Designing a minibinder for a grass protein kinase

The surface this binder covers is a helix with greasy and charged side chains, together with the loop that follows it, on a serine/threonine protein kinase from Pooideae grasses. The binder is a 68-residue helical protein, and a script chooses its mutations. Every structure and binding change here is a computer prediction, not a laboratory observation.

Target: MATGSNSSSQESKQPGPELPKQLPFDFLKKITNDFGQDRKISGSPFGTLYKGIVPDDGRVIAVKKLQENAPMPADKQFNREVQNVMSLKHDNIVELVGFCCETQKKLVQFDKRYIQADITESLICYEYLPNGSLQENLFEPKGSTKPEIGWDVRFKIIKGICQGLRFLHKLDIPIVHMDLKPENILLDANMVPKIADFALSRVFGQEQTRLCTQTVVGS

Starting binder: SRLRELLALVRDAAPPPEGSPEAAAQYNRLVLRGIPEVLGSEVADAVRRDGRPYTLEEIERALEAVLS

Folding the sequences together gives this model.
């Protein structure tokens, strides 16, 4: 049995408060009401976004649960998205606040037998953006619950998108988003635009550290 | 002057030259085509050209024509 020093050293080496935290799956399950329909914000082929309410202080976060049947393997999407967004701090870039990648071996019943199966959960947590996407605010039919946006706010939205893109493209190792569309521009409470969904983003340069156990365990 | 500031920022926001043609097309659709469509139908009519990338100079000319 490993000694308690392994536990202590990992706790004492936690990164500073500005880095995203690895969060337990059971915690994310709890704050999203077991990924309930009443907490669902949106869905896509790559994953489903849920509202999470942290019980201690009532803070609201967005929890993206990646799909196993996505066009891209979930561990690849997780690593690309987390690595590319993890250290970014900008008013016009969605903030990543946590992540979870847990692989558990479970005994499951199959054909009258119990077999051991690997169940992997990959989740990415972002700041909650209450005003939804640019698509919903500018390009949905009139009669939606979203109010029409005046010219001054539209101008600020365009400016903010460009400021976020300039930031990404002028980094020492530039990031190219690769999936820019109105659905991926989210609006905060003040209608400030935030570029989101970096699953397809590309960096010039190095392979990144993998955070999902499916790709790291075999090394 | 606000327009000129915005157009300078739009130029700086373009993907790097090493980016893919897809990145440039997405930038064109969201930003270069989006500016005229978001700001009003008169600006959109000035740059309505299907199937090819718009240049920043075309957007600037269209905005100046509509706003002046």
């Amino acid at each position: 049995m490993a000694t308690g020093s392994n536990s202590s050293s990992q706790e004492s080496k936690q990164p500073g408060p500005e880095l995203p935290k690895q969060l337990p799956f059971d915690f994310l399950k709890k704050i999203t009401n077991d990924f309930g329909q009443d907490r669902k914000i949106s869905g896509s082929p790559f994953g489903t976004l849920y509202k999470g309410i942290v019980p201690d202080d009532g803070r609201v976060i967005a929890v993206k649960k990646l799909q196993e049947n996505a066009p891209m393997p979930a561990d690849k999407q997780f690593n690309r998205e987390v690595q590319n967004v993890m250290s970014l701090k900008h008013d016009n870039i969605v903030e990543l606040v946590g992540f979870c990648c847990e692989t558990q071996k479970k005994l499951v019943q199959f054909d009258k037998r119990y077999i051991q199966a690997d169940i992997t959960e990959s989740l990415i947590c972002y700041e909650y953006l209450p005003n939804g996407s640019l698509q919903e605010n500018l390009f949905e039919p009139k009669g939606s619950t979203k109010p029409e946006i005046g010219w001054d706010v539209r101008f600020k939205i365009i400016k903010g998108i460009c400021q976020g893109l300039r930031f990404l493209h002028k980094l020492d190792i530039p990031i190219v988003h690769m999936d820019l569309k109105p659905e991926n521009i989210l609006l905060d409470a003040n209608m400030v635009p935030k570029i989101a969904d970096f699953a397809l983003s590309r960096v010039f340069g190095q392979e990144q550290t993998r955070l999902c156990t499916q790709t790291v365990v075999g090394s | 002057s606000r327009l000129r500031e915005l157009l300078a920022l739009v130029r700086d926001a373009a993907p790097p030259p090493e980016g893919s043609p897809e990145a440039a097309a997405q930038y064109n659709r969201l930003v270069l085509r989006g500016i005229p469509e978001v700001l009003g139908s008169e600006v959109a009519d000035a740059v309505r050209r299907d199937g090819r990338p718009y240049t920043l100079e075309e957007i600037e000319r269209a905005l100046e024509a509509v706003l002046s």

1. Problem: Which way does predicted affinity move with Leu9Asn + Gln26Leu? Solution: Sharply downward, and the starting design stays. Leu9, in the binder's first helix, rests on the target's Lys159, Cys162, Gln163 and Arg166. Gln26, in the second helix, hydrogen-bonds to the target backbone from Met178 to Leu180, which a leucine side chain cannot do. The mutant cannot be placed reliably, so either change could be responsible.

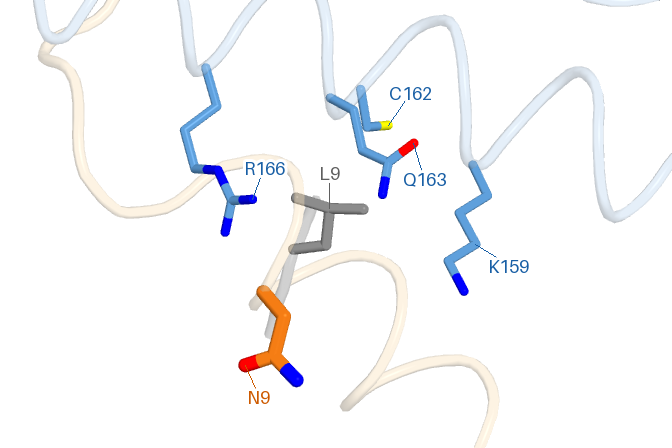
Leu9Asn, laid onto the earlier pose near Lys159, Cys162, Gln163 and Arg166, with the old side chain gray, the new one orange and target residues blue. These views use one predicted model apiece and draw its polar contacts as dashes; the text goes by what most predictions agree on, which may be fewer bonds.

2. Problem: If you tried Ala14Gln + Gly19Trp, what would you anticipate? Solution: A large predicted decline. Both sit in the binder's first loop, where the Ala14 backbone hydrogen-bonds to target His169 and Gly19 grazes target Phe204. Bulkier residues may distort this loop, but there is no trustworthy pose to check.

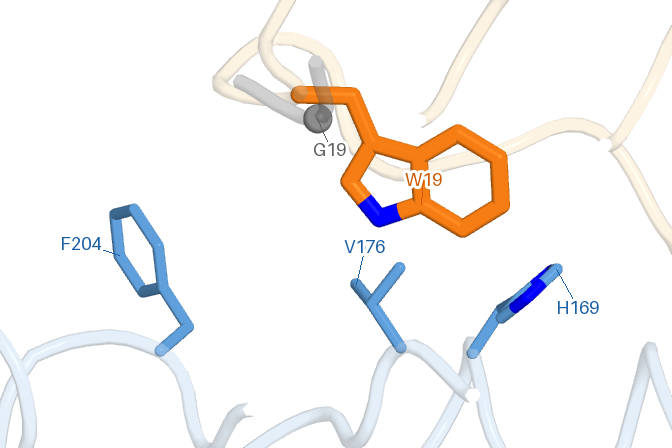
Gly19Trp with target His169, Val176 and Phe204.

3. Problem: How would Leu9Tyr + Pro15Asp change engagement with the target? Solution: Modelled engagement weakens greatly. Tyrosine puts a large ring where Leu9 meets the target helix, and aspartate replaces a rigid loop proline lying against target His169. Crowding or a looser loop could be the cause, though the mutant's position is uncertain.

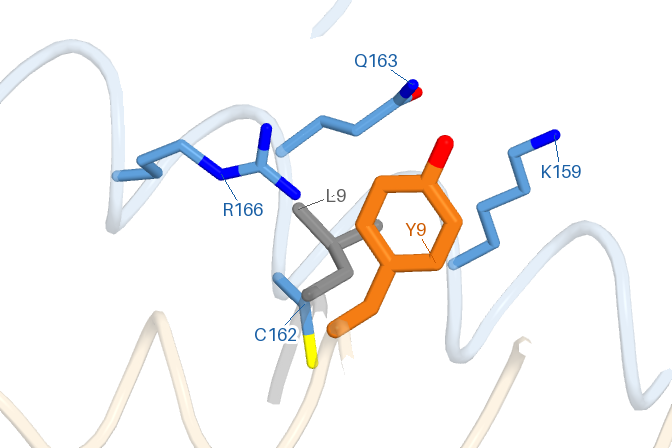
Leu9Tyr with target Lys159, Cys162, Gln163 and Arg166.

4. Problem: Could you say whether Glu18Phe + Leu30Gln is favourable? Solution: Yes, it is predicted to be, and it becomes the best design so far. In the second helix, Leu30 lies against target Leu180, Pro182 and Ile185. Gln30 touches only Leu180 of these but hydrogen-bonds to its backbone, suggesting that this loop welcomes a polar partner. Binder Asp12 also gains a salt bridge to Arg166, while Gln26 loses its bond to Asp179. Loop position 18 makes no lasting contact either way, so its share is unclear.

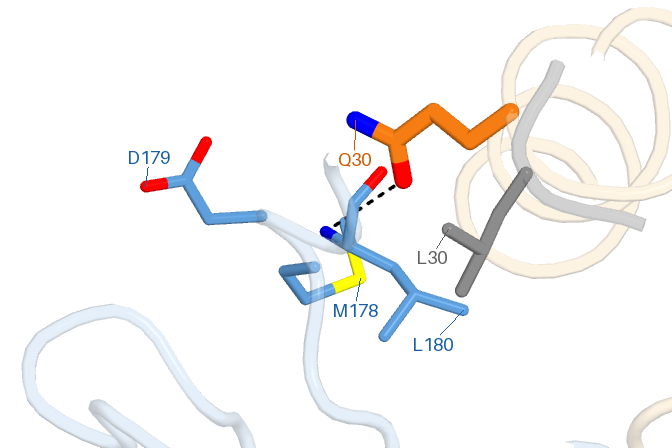
Leu30Gln, with the old binder laid onto the new pose, beside target Met178, Asp179 and Leu180.

5. Problem: Does the Asp12Trp + Pro16Thr mutant gain or lose affinity? Solution: It is predicted to lose a great deal. Asp12, in the first helix, forms salt bridges with target Arg166 and Lys170, which neutral tryptophan cannot replace. Pro16 fits against target His169, Pro174 and Phe204. Either loss might matter, and no dependable pose emerges.

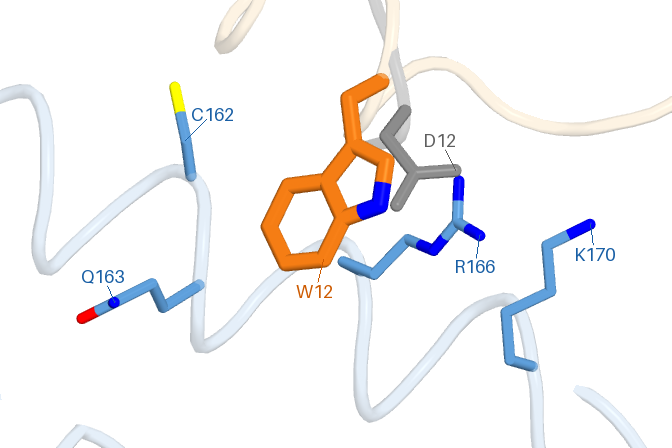
Asp12Trp with target Cys162, Gln163, Arg166 and Lys170.

6. Problem: What is the expected affinity change for Ala13Trp + Gln30Asn? Solution: A large decrease. At the end of the first helix, Trp13 keeps alanine's contact with target Cys162 and trades Arg166 for Leu165, but binder Val10 comes off Cys162. Asn30, a carbon shorter than glutamine, loses its hold on target Leu180. Bulk at one site and short reach at the other may outweigh new contacts, including a hydrogen bond from binder Tyr27 to His169.

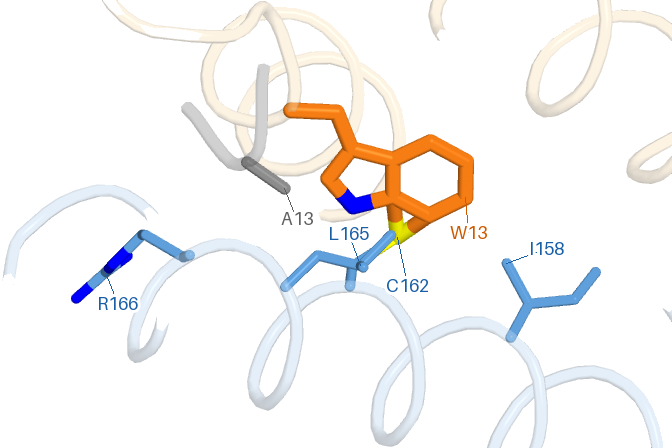
Ala13Trp with target Ile158, Cys162, Leu165 and Arg166.

7. Problem: In which direction does Ala13Leu + Val43His take predicted affinity? Solution: Steeply down. Leu13 adds contact with target Leu165, yet binder Val10 again leaves Cys162, and Gln30 loses its hydrogen bond to Leu180. The larger residue may prop the binder away. In the third helix, His43 also gives up valine's faint touch on target Trp151.

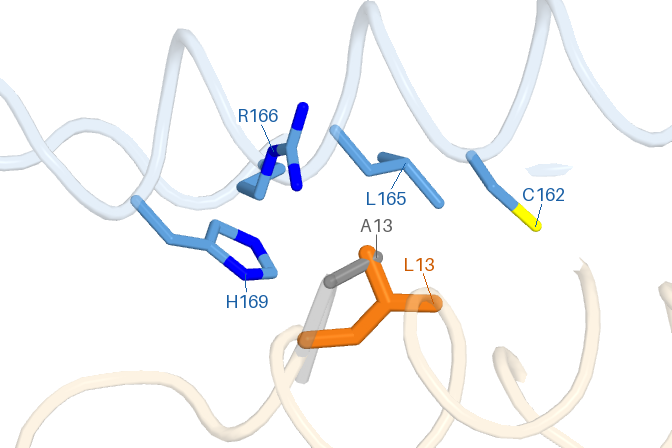
Ala13Leu with target Cys162, Leu165, Arg166 and His169.

8. Problem: What outcome would you anticipate from Ile35Val + Val43Ile? Solution: A marked decline in predicted binding. Ile35, in the second helix, leans on target Ile158, and valine has a carbon less to offer. Position 43, near target Trp151, gains a carbon. With the pose unresolved, the contacts cannot explain why such modest changes cost so much.

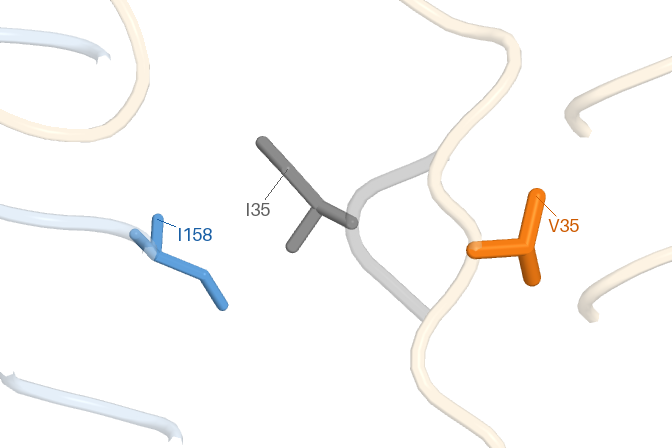
Ile35Val, laid onto the earlier pose, beside target Ile158.

9. Problem: How would Pro15Asp + Pro16Ala affect engagement? Solution: It weakens in the model, though less severely than in the earlier losses. Asp15 leaves target His169, while Ala16 keeps His169 but lets go of Pro174 and Phe204. Binder Pro17 moves onto His169 and Pro174, perhaps compensating in part, and Gln30 stops packing against Leu180. The prolines probably supply both stiffness and nonpolar surface.

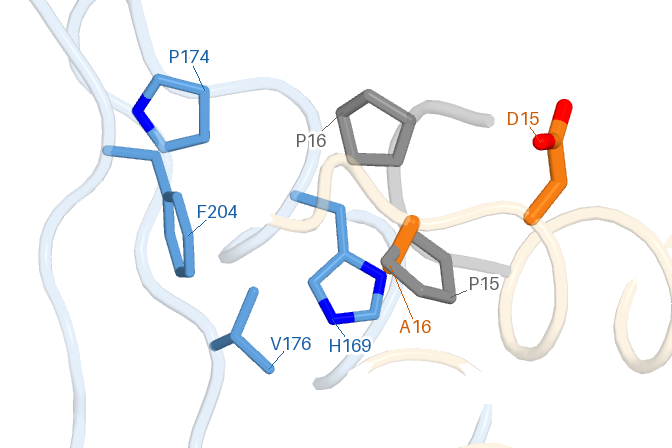
Pro15Asp + Pro16Ala with target His169, Pro174, Val176 and Phe204.

10. Problem: Is Val38Ile + Ala46Arg a favourable change? Solution: Yes, by prediction, and both mutations are carried forward. In the second helix, Ile38 keeps valine's contacts with target Leu138 and Ile158 and its backbone hydrogen bond to Arg154, and also reaches Leu134. The extra carbon plausibly fills this greasy pocket better, and binder Leu63 now meets target Phe155. Position 46, in the third helix, has no consistent contact before or after, but could act indirectly.

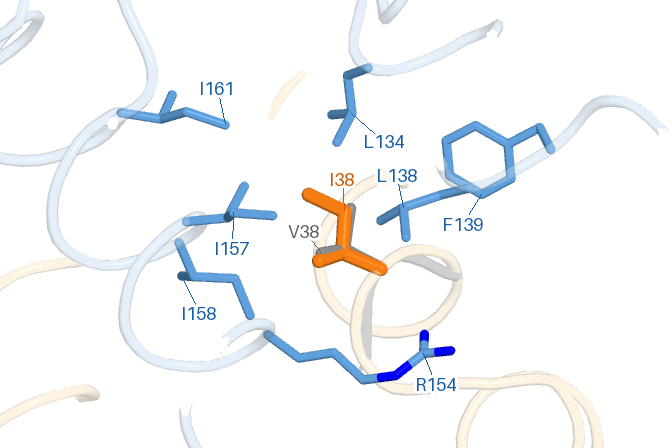
Val38Ile with target Leu134, Leu138, Arg154, Ile157 and Ile158.

11. Problem: Tell me whether Ala25Glu + Gly34Thr gains or loses affinity. Solution: It gains predicted affinity and becomes the best design so far. Both positions lie in the second helix and start without stable target contacts. Glu25 still has none, while Thr34 brushes target Leu180, Lys181, Pro182 and Ile185. Binder Ala13 picks up Leu165, and Pro15 and Pro16 pick up Val176, while Leu9 keeps only Lys159. Replacing glycine may steady the helix or fill a gap, but the contacts give no clear explanation.

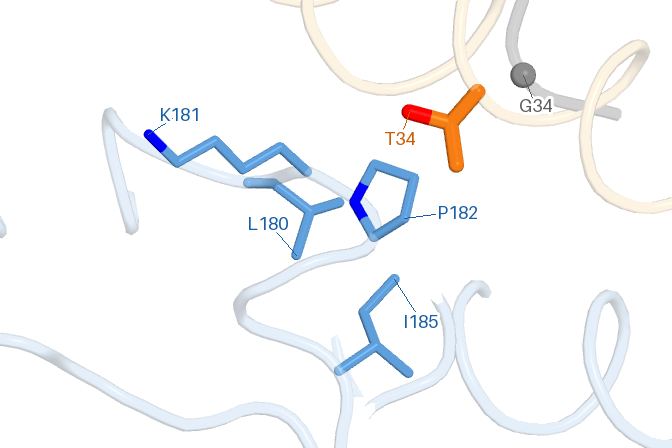
Gly34Thr with target Leu180, Lys181, Pro182 and Ile185.

12. Problem: What affinity change is expected for Arg2Gln + Leu6Ser? Solution: A steep decrease. In the first helix, Arg2 forms a salt bridge and a hydrogen bond with target Asp152 and rests on Phe155, whereas neutral Gln2 only skims Phe155. Small, polar Ser6 gives up leucine's contacts with target Phe155 and Ile158, touching Lys159 and Cys162. The binder shifts position, probably because this end has lost both a charge pair and greasy packing.

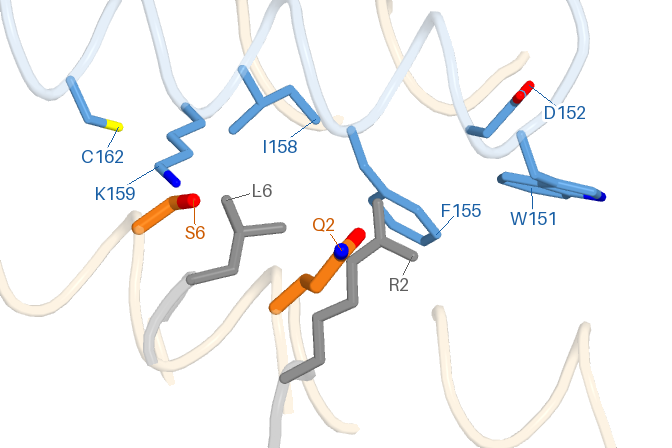
Arg2Gln + Leu6Ser with target Asp152, Phe155, Ile158, Lys159 and Cys162.

13. Problem: Where does computed affinity go with Ala13Gly + Leu67Phe? Solution: Far downward. Without a methyl group, Gly13 loses target Cys162 and Leu165, keeping only its backbone bond to His169. Binder Ala14 loses its own bond to His169, and Val10 leaves Cys162. In the fourth helix, Phe67 keeps target Trp151 and adds Phe155. Together with mutants 6 and 7, this suggests that alanine is the best-fitting size at 13, although each includes a second mutation.

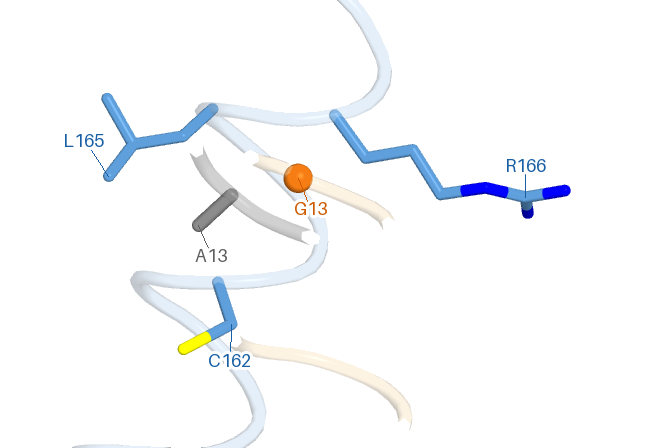
Ala13Gly with target Cys162, Leu165 and Arg166.

14. Problem: If you made Pro21His + Gly40Asp, what would you anticipate? Solution: A large predicted drop, with no credible pose. Pro21, in the second helix, has no lasting target contact, and loop residue Gly40 only grazes target Arg154. The contacts explain little, but proline and glycine often shape a binder's own backbone.

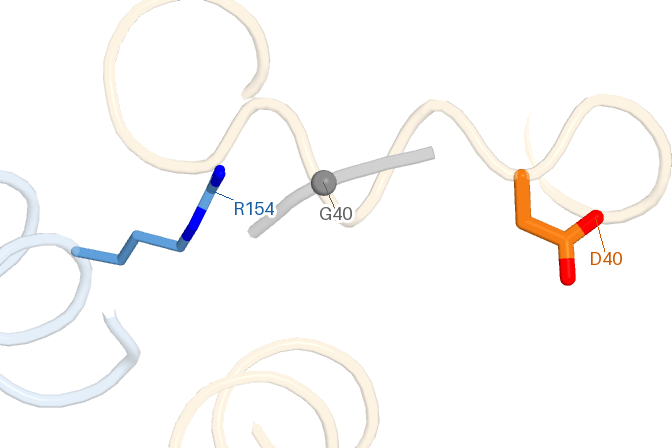
Gly40Asp, laid onto the earlier pose, beside target Arg154.

15. Problem: How would Leu9Glu + Ile38Thr alter engagement? Solution: Predicted engagement weakens sharply. Glu9 keeps target Lys159, adds Cys162 and forms a salt bridge with Arg166, but binder Asp12 loses its bridges to Arg166 and Lys170, so the acids may compete. Thr38 keeps its backbone bond to target Arg154 but stops packing against it, and brings a hydroxyl among Leu134, Ile157 and Ile158, probably a poor match.

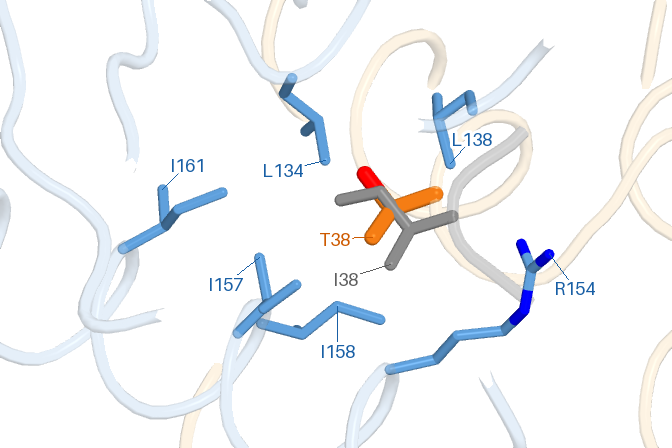
Ile38Thr with target Leu134, Leu138, Arg154, Ile157 and Ile158.

The best design overall is mutant 11, which carries Glu18Phe + Ala25Glu + Leu30Gln + Gly34Thr + Val38Ile + Ala46Arg. It is predicted to bind far better than the start, and its interface is modelled with confidence.

Final binder: SRLRELLALVRDAAPPPFGSPEAAEQYNRQVLRTIPEILGSEVADRVRRDGRPYTLEEIERALEAVLS

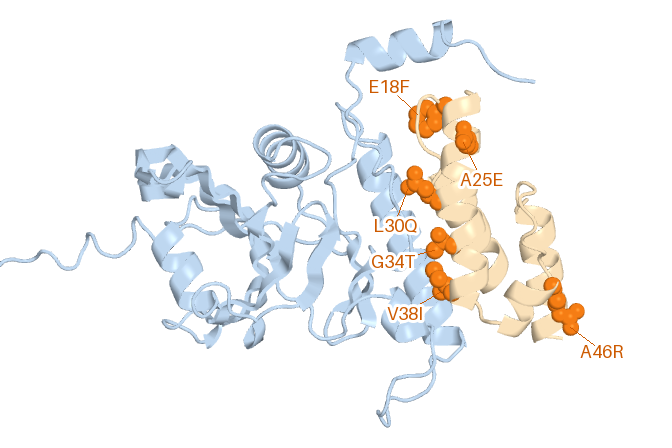
The final complex, with the target pale blue, the binder pale orange and side chains that differ from the start as orange spheres.

What does this target want? Since mutations come in pairs, preferences at single positions are inferences. The predictions favor nonpolar binder residues over the target's greasy patch: Leu6 and Leu39 on Phe155 and Ile158, Ile35 on Ile158, Ile38 beside Leu134 and Ile157, and Leu63, Val66 and Leu67 on Trp151. Along the target helix they favor Leu9 on Lys159, with Val10 and a small Ala13 on Cys162.

Around that core, they favor Arg2 opposite target Asp152, Asp12 opposite Arg166 and Lys170, prolines at 15 and 16 against His169 and Val176, and Gln30 reaching the target backbone from Met178 to Leu180. They argue against resizing Ala13, shortening Gln30, putting polar residues at binder positions 6, 9 or 38, and replacing the prolines and glycines that may shape the binder's loops.